Student: A lone tryptophan marks one end of this site on the PCI domain of COP9 signalosome complex subunit 9 from Eremothecium gossypii.

The target is: EVLHAVLDPKAVHFKQFWLSSVDRDESELLEVLCFGNYGDLNAIQSCEEWKDAIESKLRTLTLLGLCEVPSELEYDQAMASCCIPDDVILEQRMVELQAQVHFQLDSVGRRIKVLR

The starting antibody Fv is: VH: DVQLQESGPSLVKPSQTLSLTCSVTGDSDSLAFLSWIRKFPGNRLEYMGYVFRSGRTFYNPSLKSRISITRDTSKNQYYLDLNSVTTEDTATYYCANYNLSYWGQGTLVTVSA VL: DIVLTQSPATLSVTPGNSVSLSCRASQSVNAFVHWYQQKSHESPRLLIKYANNLVSGIPSRFRGRGRGTRFRLSINSVETEDFGMYFCQQGYNSPATFGGGTKLEIK

Here is the predicted structure of the unmutated complex.
């Protein structure tokens, strides 16, 4: 069940999984997913087979964290903070977050306007 | 909301073990990993280590032989033990959540003969 | 360990003027620099995460920028409550490390 949520690009809520977890490695993964960011990937010791999925999820969760308040985010800075390699992937991840965040993308000016 | 409060002795003699408690109040989010940081005289900050809800720890390599961070979930408390202290361990000690967005008030520990 | 060098060590300013504080990393830390304010007798307070992301509840006169090895914190139109210590911190490489701080004081 946790793996299915990690693999689902639209799943961003892990707190109930974390509170009910009993497995040590799963609990630590969920703790990082609930409270951490991409820079905390190395704190997760045992999940090698899930590594790519976990990394992708942490990039998305970090991006969601940048959208906490109304603001304007430059693409270059958002991509650096989330280790996202290009504009298309950044924009795709923003679209995947549209249930969570109200925003406008300016692909020419390369800015994200976070609305609330 | 979460609140963090450090407690323990303010004076410790050299060669003894420095022991501090961080008490956490607030919602269940406060049961997540917890960090210890210290601030030396002269404003130098050092990240000491953290403990996961599971009990697994990370320690700054500079302290690894002397430091122990533990927790008691039933009391919502976290503990710092630093062995074999010297006067160079005199500092203000803080507990904080993992991403350092919530800090305790800090407690000054002086190591003096 | 990654060394963060903050300059100047002390910055004197008249309220209403703007200032810029510098943080330089000994090697690239991408955008993983965070800024803290610490007033006398208080705990550190997180202001900016990921070089330029303003934390909720922090006044918009605070602005961060930078990536790689060079970072700056700017305060437009300094107010009397802004005086105190400012620290940068990197979270890119373990262990996390802090700069030596810049003291912002009234001129």
């Amino acid at each position: 069940e946790v793996l299915h949520a990690v693999l689902d690009p639209k799943a961003v809520h892990f707190k109930q999984f974390w509170l009910s977890s009993v497995d040590r490695d799963e609990s630590e993964l969920l703790e990082v997913l609930c409270f951490g960011n991409y820079g905390d990937l190395n704190a997760i010791q045992s999940c090698e087979e899930w590594k790519d999925a976990i990394e992708s999820k942490l990039r998305t969760l970090t991006l969601l964290g940048l959208c906490e308040v109304p603001s304007e985010l430059e693409y270059d800075q958002a991509m650096a903070s989330c280790c996202i390699p290009d504009d298309v992937i950044l924009e795709q991840r923003m679209v995947e977050l549209q249930a969570q965040v109200h925003f406008q993308l300016d692909s020419v000016g390369r800015r994200i306007k976070v609305l609330r | 909301d979460v609140q963090l409060q450090e407690s323990g002795p303010s004076l410790v003699k050299p060669s003894q073990t420095l022991s501090l408690t961080c008490s956490v109040t607030g919602d269940s989010d406060s049961l997540a990993f917890l960090s210890w940081i210290r601030k030396f005289p002269g404003n130098r900050l050092e990240y000491m280590g953290y403990v996961f809800r599971s009990g697994r720890t990370f320690y700054n390599p500079s302290l690894k032989s002397r430091i122990s961070i533990t927790r008691d979930t039933s009391k919502n408390q976290y503990y710092l033990d630093l062995n074999s202290v010297t006067t160079e361990d005199t500092a203000t000690y803080y507990c904080a959540n993992y991403n350092l967005s919530y800090w305790g008030q800090g407690t000054l520990v002086t190591v003096s003969a | 360990d990654i060394v963060l060098t903050q300059s100047p060590a002390t910055l004197s300013v008249t309220p209403g003027n703007s200032v810029s504080l510098s943080c330089r990393a000994s090697q690239s830390v991408n955008a993983f620099v965070h800024w803290y304010q610490q007033k006398s007798h208080e705990s550190p307070r997180l202001l900016i995460k990921y070089a330029n992301n303003l934390v909720s509840g922090i006044p918009s006169r605070f602005r961060g920028r930078g990536r790689g090895t060079r970072f700056r914190l700017s305060i437009n139109s300094v107010e009397t409550e802004d005086f105190g210590m400012y620290f940068c911190q990197q979270g890119y490489n373990s262990p996390a490390t802090f700069g030596g701080g810049t003291k912002l004081e009234i001129k």

Tutor: Every structure and verdict here comes from computation, with no affinity measured. Numbering is sequential along each chain. Antibody residues are marked heavy or light, and the rest are the target's. The heavy chain covers that tryptophan, Trp18, along with Glu28, Glu31 and Phe35, while the light chain lies around Leu66, Gln77 and Ala80.

Student: What does light Ser56→Gly do?

Tutor: Predicted affinity holds steady. This CDR-L2 serine only grazes Val69, so glycine probably gives up little. The start remains the working design.

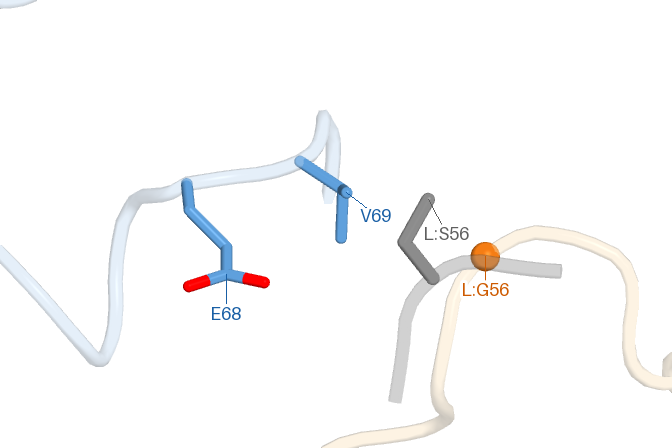
Light Ser56→Gly near Glu68 and Val69, with the old side chain gray, the new orange and target residues blue. Dashes in these pictures mark polar contacts in a single prediction; the text follows the consensus of the predictions, so the two can differ.

Student: And heavy Asn99→Arg, in CDR-H3?

Tutor: The calculation favors it, and it becomes the working design. Asparagine has no stable contact, whereas arginine rests against Phe35 and hydrogen-bonds to its backbone. The extra reach likely explains the gain.

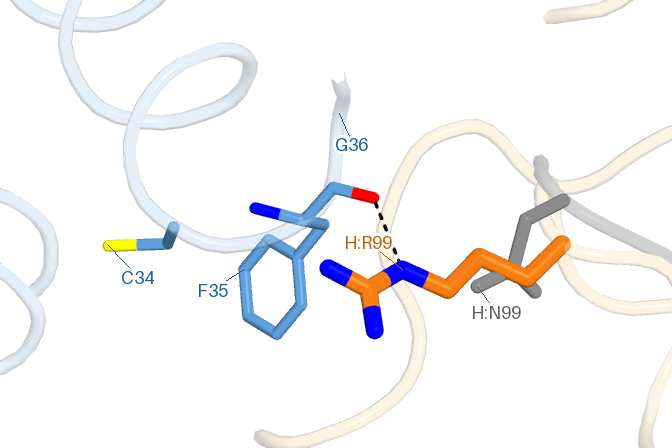
Heavy Asn99→Arg beside Cys34, Phe35 and Gly36.

Student: What about heavy Phe33→Leu/light Phe32→Ile?

Tutor: Predicted affinity rises, so both carry forward. The CDR-H1 leucine keeps the backbone hydrogen bond to Glu31 and trades Val32 for Phe35. The CDR-L1 isoleucine retains Tyr38 but eases off Gly39 and Ser81, and light Ala31 gains a backbone bond to Ala80. Smaller hydrophobic side chains may seat more easily, though neither mutation is isolated.

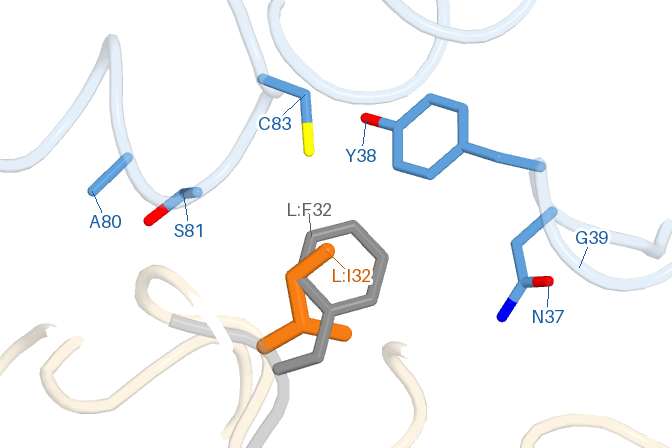
Light Phe32→Ile near Tyr38, Gly39 and Ser81.

Student: Heavy Ser54→Thr/light Ala31→Gly/light Asn53→Thr?

Tutor: This mutant is predicted to bind worse and is dropped. Heavy Thr54 keeps its hydrogen bond to Glu28 and adds one to Arg24, but light Gly31 loses the bond to Ala80, and light Thr53 the bond to Leu66's backbone. The losses may together outweigh the gain.

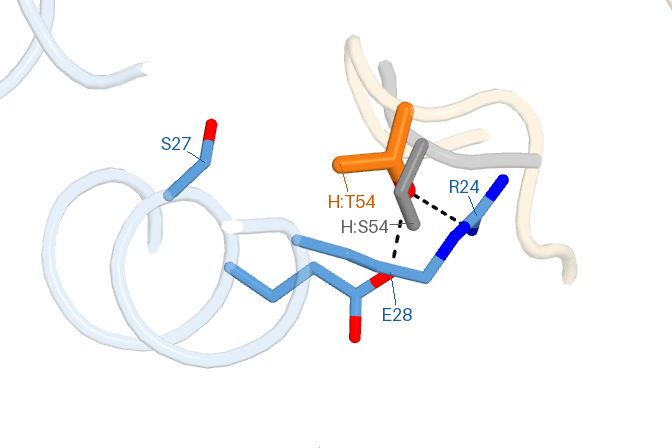
Heavy Ser54→Thr beside Arg24, Ser27 and Glu28.

Student: How does heavy Tyr98→Phe/light Ala31→Gly/light Ala96→Lys fare?

Tutor: It is favored, becoming the new working design. Heavy Phe98 stays against Gly36 and Asp40 without tyrosine's hydrogen bond. Light Gly31 keeps the Ala80 bond this time, and light Lys96 brings a positive charge just within reach of Asp40. Heavy Arg53 also gains bonds to Trp18, Ser21 and Ser27. The credit cannot be divided.

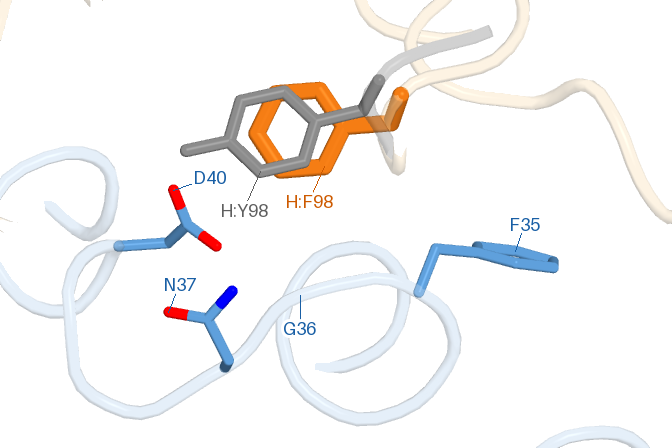
Heavy Tyr98→Phe near Gly36 and Asp40.

Student: Suppose we take heavy Arg53→Ser/light Asn53→Tyr/light Tyr92→Thr?

Tutor: Predicted affinity falls. The CDR-H2 serine bonds to Glu31 but cannot match arginine's reach to Trp18, Ser21 and Ser27. Light Tyr53 touches Leu73 while losing the Leu66 bond, and light Thr92 leaves Cys83. Any of these losses could contribute.

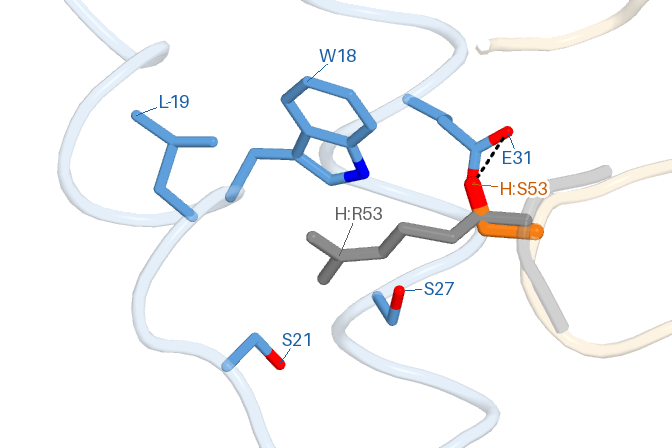
Heavy Arg53→Ser with Trp18, Ser21, Ser27 and Glu31.

Student: Heavy Ser54→Glu/light Gly31→Tyr/light Asn52→Asp?

Tutor: The calculation strongly disfavors it and finds no reliable binding arrangement, so explanations are guesses. Glutamate might repel Glu28, serine's former partner, and tyrosine might crowd Ala80. Aspartate puts a charge where asparagine meets Gln77.

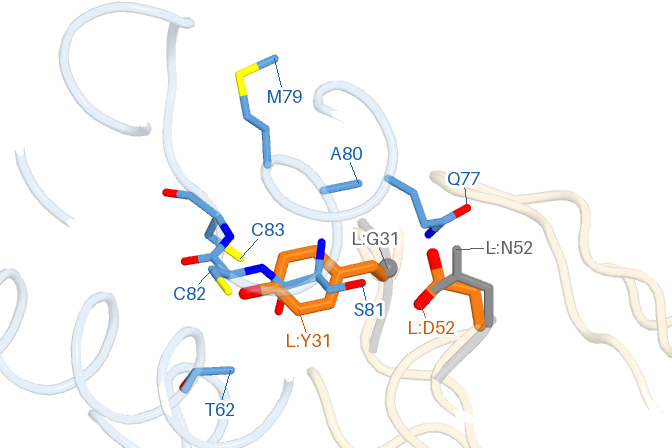
Light Gly31→Tyr/light Asn52→Asp, overlaid on the earlier design's pose, near Gln77, Ala80 and Ser81.

Student: What of heavy Ser30→Gly/heavy Arg99→Tyr/light Ser56→Asp?

Tutor: It is predicted to bind far worse, again without a trustworthy pose. The serines only brush Phe35 and Val69, so suspicion falls on losing arginine's bonds to the Cys34 and Phe35 backbone, although nothing isolates that.

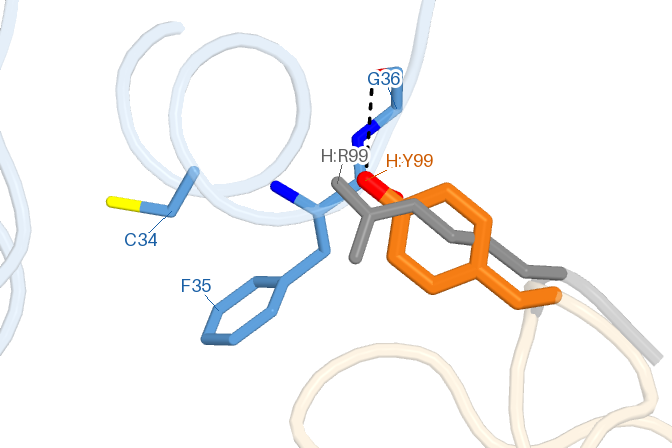
Heavy Arg99→Tyr near Cys34, Phe35 and Gly36.

Student: And light Asn52→Ser/light Asn53→Thr?

Tutor: The calculation sees little difference, and the working design stands. Serine still meets Gln77, and threonine touches Leu66 without the hydrogen bond. That bond therefore seems dispensable, and a doubtful culprit for the earlier declines.

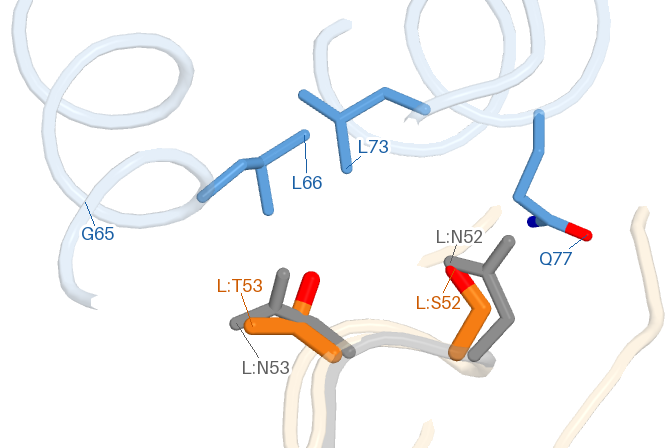
Light Asn52→Ser/light Asn53→Thr beside Leu66 and Gln77.

Student: Heavy Leu33→Thr/heavy Arg99→Asn/light Asn53→Tyr?

Tutor: Predicted affinity drops sharply. Heavy Thr33 hydrogen-bonds to Glu31 but loses leucine's packing, and light Tyr53 keeps only its packing against Leu66. Heavy Asn99 gives up the Cys34 and Phe35 bonds. That reverses a mutation favored on its own, so it probably accounts for part of the fall.

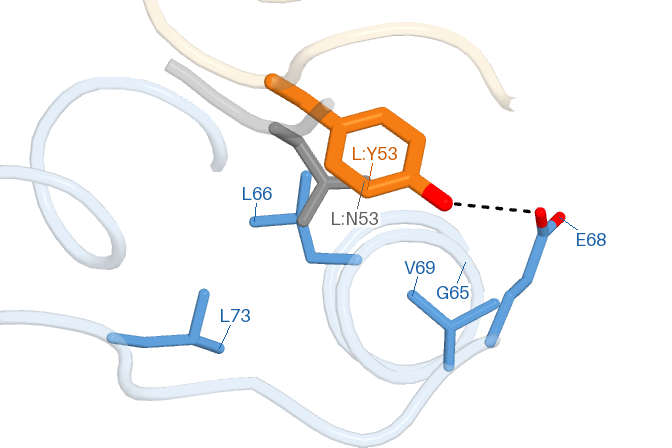
Light Asn53→Tyr near Leu66 and Leu73.

Student: What happens with heavy Ser30→Arg/heavy Tyr50→Arg?

Tutor: This pair is strongly disfavored. Old and new side chains alike only skim Phe35 and Ala43, respectively, so direct contacts explain little. Elsewhere, heavy Leu33 loses its Glu31 bond and heavy Arg56 nears the like-charged Arg24, suggesting that the loops shift.

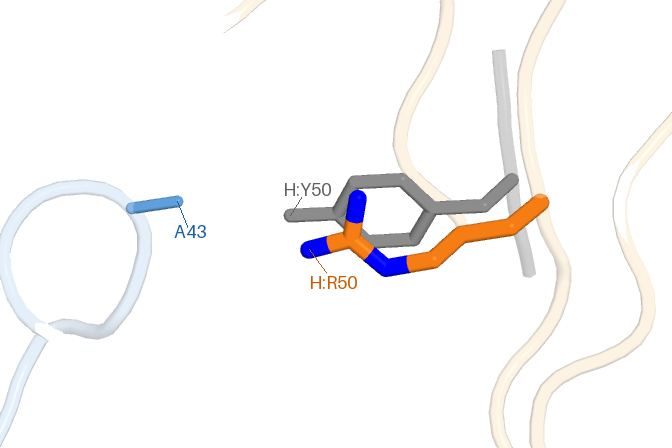
Heavy Tyr50→Arg near Ala43.

Student: Heavy Arg53→Tyr/heavy Arg56→Glu/light Ala51→Ile?

Tutor: Predicted binding is much worse. Heavy Tyr53 still lies against Trp18 but lacks arginine's side-chain hydrogen bonds. Heavy Glu56 pairs with Arg24, yet replaces a salt bridge to Glu28 with a like charge, which is plausibly costly. Light Ile51 adds contact with Gln77 without rescuing the mutant.

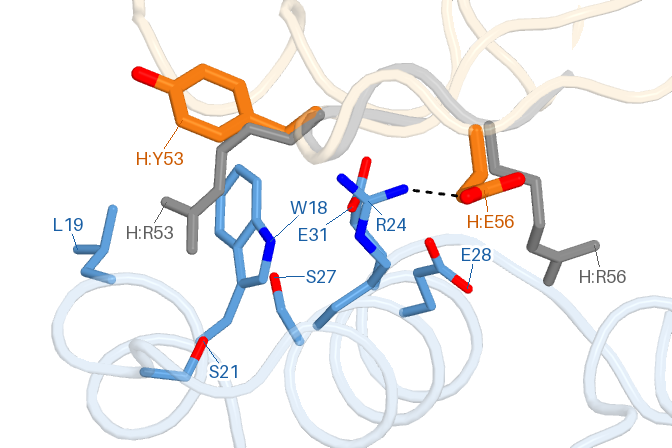
Heavy Arg53→Tyr/heavy Arg56→Glu with Trp18, Arg24 and Glu28.

Student: How about heavy Asp29→Asn/heavy Ser30→Thr/light Ile32→Lys?

Tutor: The calculation disfavors it by a wide margin. Heavy Asn29 settles against Leu19, having lost the negative charge near Lys15, and heavy Thr30 stays peripheral. Light Lys32 bonds to Ser81's backbone, while neighboring contacts with Ala80 and Cys83 vanish. A charge may sit poorly in isoleucine's place, but the cause is uncertain.

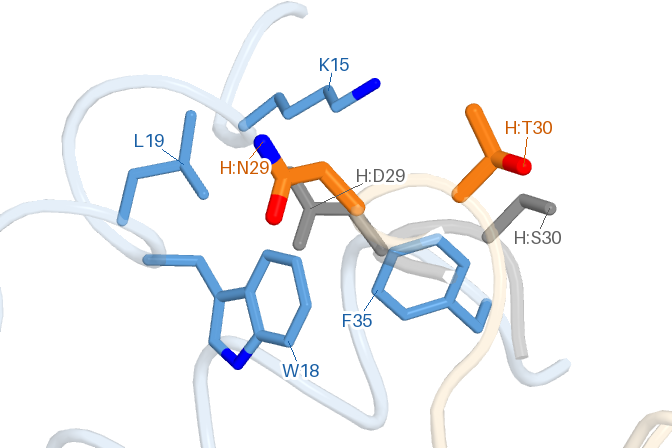
Heavy Asp29→Asn/heavy Ser30→Thr near Lys15, Leu19 and Phe35.

Student: Light Gly91→Thr alone?

Tutor: Predicted affinity is about level, so it is not adopted. In CDR-L3, threonine turns a faint contact with Asn37 into a hydrogen bond, and light Lys96 pairs with Asp40. Heavy Arg53 loses its Ser21 and Ser27 bonds, perhaps offsetting those gains.

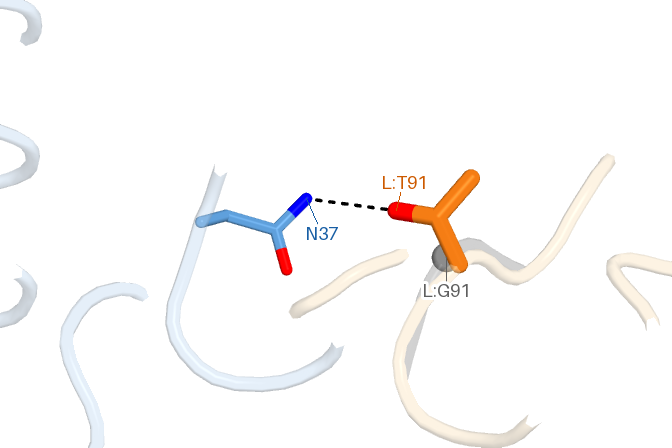
Light Gly91→Thr beside Asn37.

Student: And heavy Arg56→Tyr?

Tutor: Predicted affinity falls steeply from this one mutation. Tyrosine lies against Arg24 and Glu28 but supplies neither the Glu28 salt bridge nor the bond to Ala43's backbone. Together with the glutamate mutant, this suggests the position needs a long, positive hydrogen-bond donor.

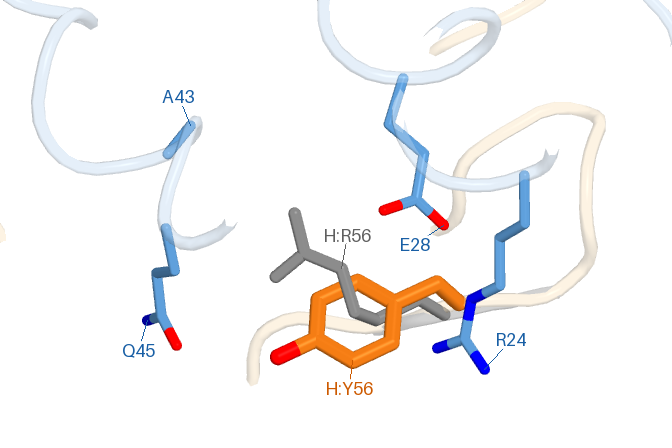
Heavy Arg56→Tyr with Arg24, Glu28, Ala43 and Gln45.

Student: Heavy Val51→Ile/light Ser56→Val/light Gly91→Ala?

Tutor: The prediction hardly moves, and none is kept. Light Val56 makes firmer contact with Val69, while heavy Ile51 and light Ala91 remain at the fringes of Glu31 and Asn37. These positions appear to tolerate modest added bulk.

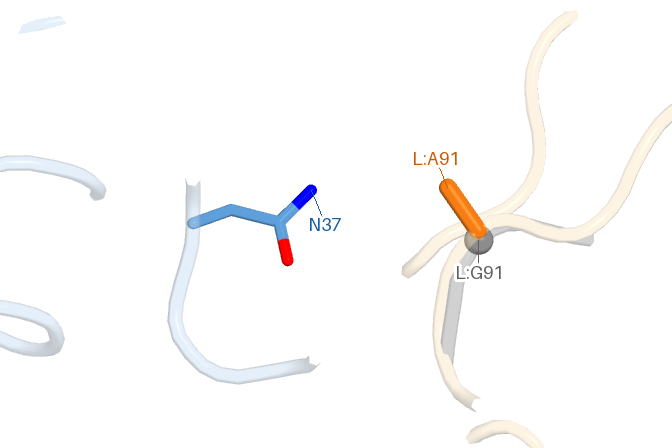
Light Gly91→Ala near Asn37.

Student: What does heavy Gly55→Ala change?

Tutor: Very little in predicted affinity. Glycine only brushes Arg24, and alanine makes no lasting contact, so little seems to be at stake.

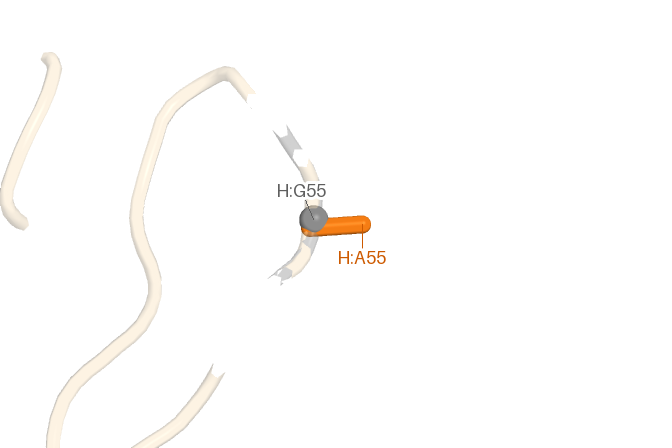
Heavy Gly55→Ala, with no target residue close enough to draw.

Student: Which design comes out best?

Tutor: The working design, carrying heavy Phe33→Leu/Tyr98→Phe/Asn99→Arg and light Ala31→Gly/Phe32→Ile/Ala96→Lys. It is predicted to bind far better than the start, with a confidently modelled interface.

Its sequence is: VH: DVQLQESGPSLVKPSQTLSLTCSVTGDSDSLALLSWIRKFPGNRLEYMGYVFRSGRTFYNPSLKSRISITRDTSKNQYYLDLNSVTTEDTATYYCANFRLSYWGQGTLVTVSA VL: DIVLTQSPATLSVTPGNSVSLSCRASQSVNGIVHWYQQKSHESPRLLIKYANNLVSGIPSRFRGRGRGTRFRLSINSVETEDFGMYFCQQGYNSPKTFGGGTKLEIK

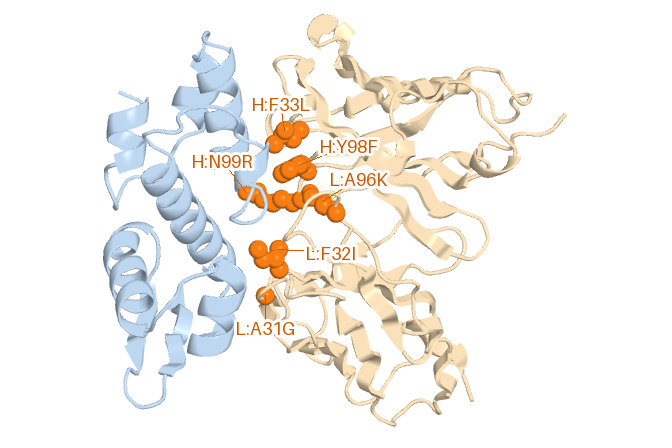
The whole final complex, with the target pale blue, the binder pale orange and side chains that differ from the start as orange spheres.

Student: So what does this target want?

Tutor: The predictions most clearly favor two arginines, each supported by a single mutation: heavy Arg56 to pair with Glu28, and heavy Arg99 to reach the backbone of Cys34 and Phe35. Heavy Arg53 against Trp18 also looks worth keeping, though it is only replaced in combinations.

Around them, the favored design has hydrophobic heavy Leu33, Phe52 and Phe98 along the stretch from Glu28 to Asp40, and small, polar heavy Ser54 at Glu28. Light Gly31 lies close to Ala80 with aliphatic light Ile32 beside it, light Tyr50 spans Asn37 and Leu66, and light Lys49 pairs with Glu68.

The predictions argue against removing those arginines and, less certainly, against acids near Glu28, bulk at light position 31, lysine at light 32, or extra arginines at heavy 30 and 50. Additional contacts at the rim bring no predicted gain here.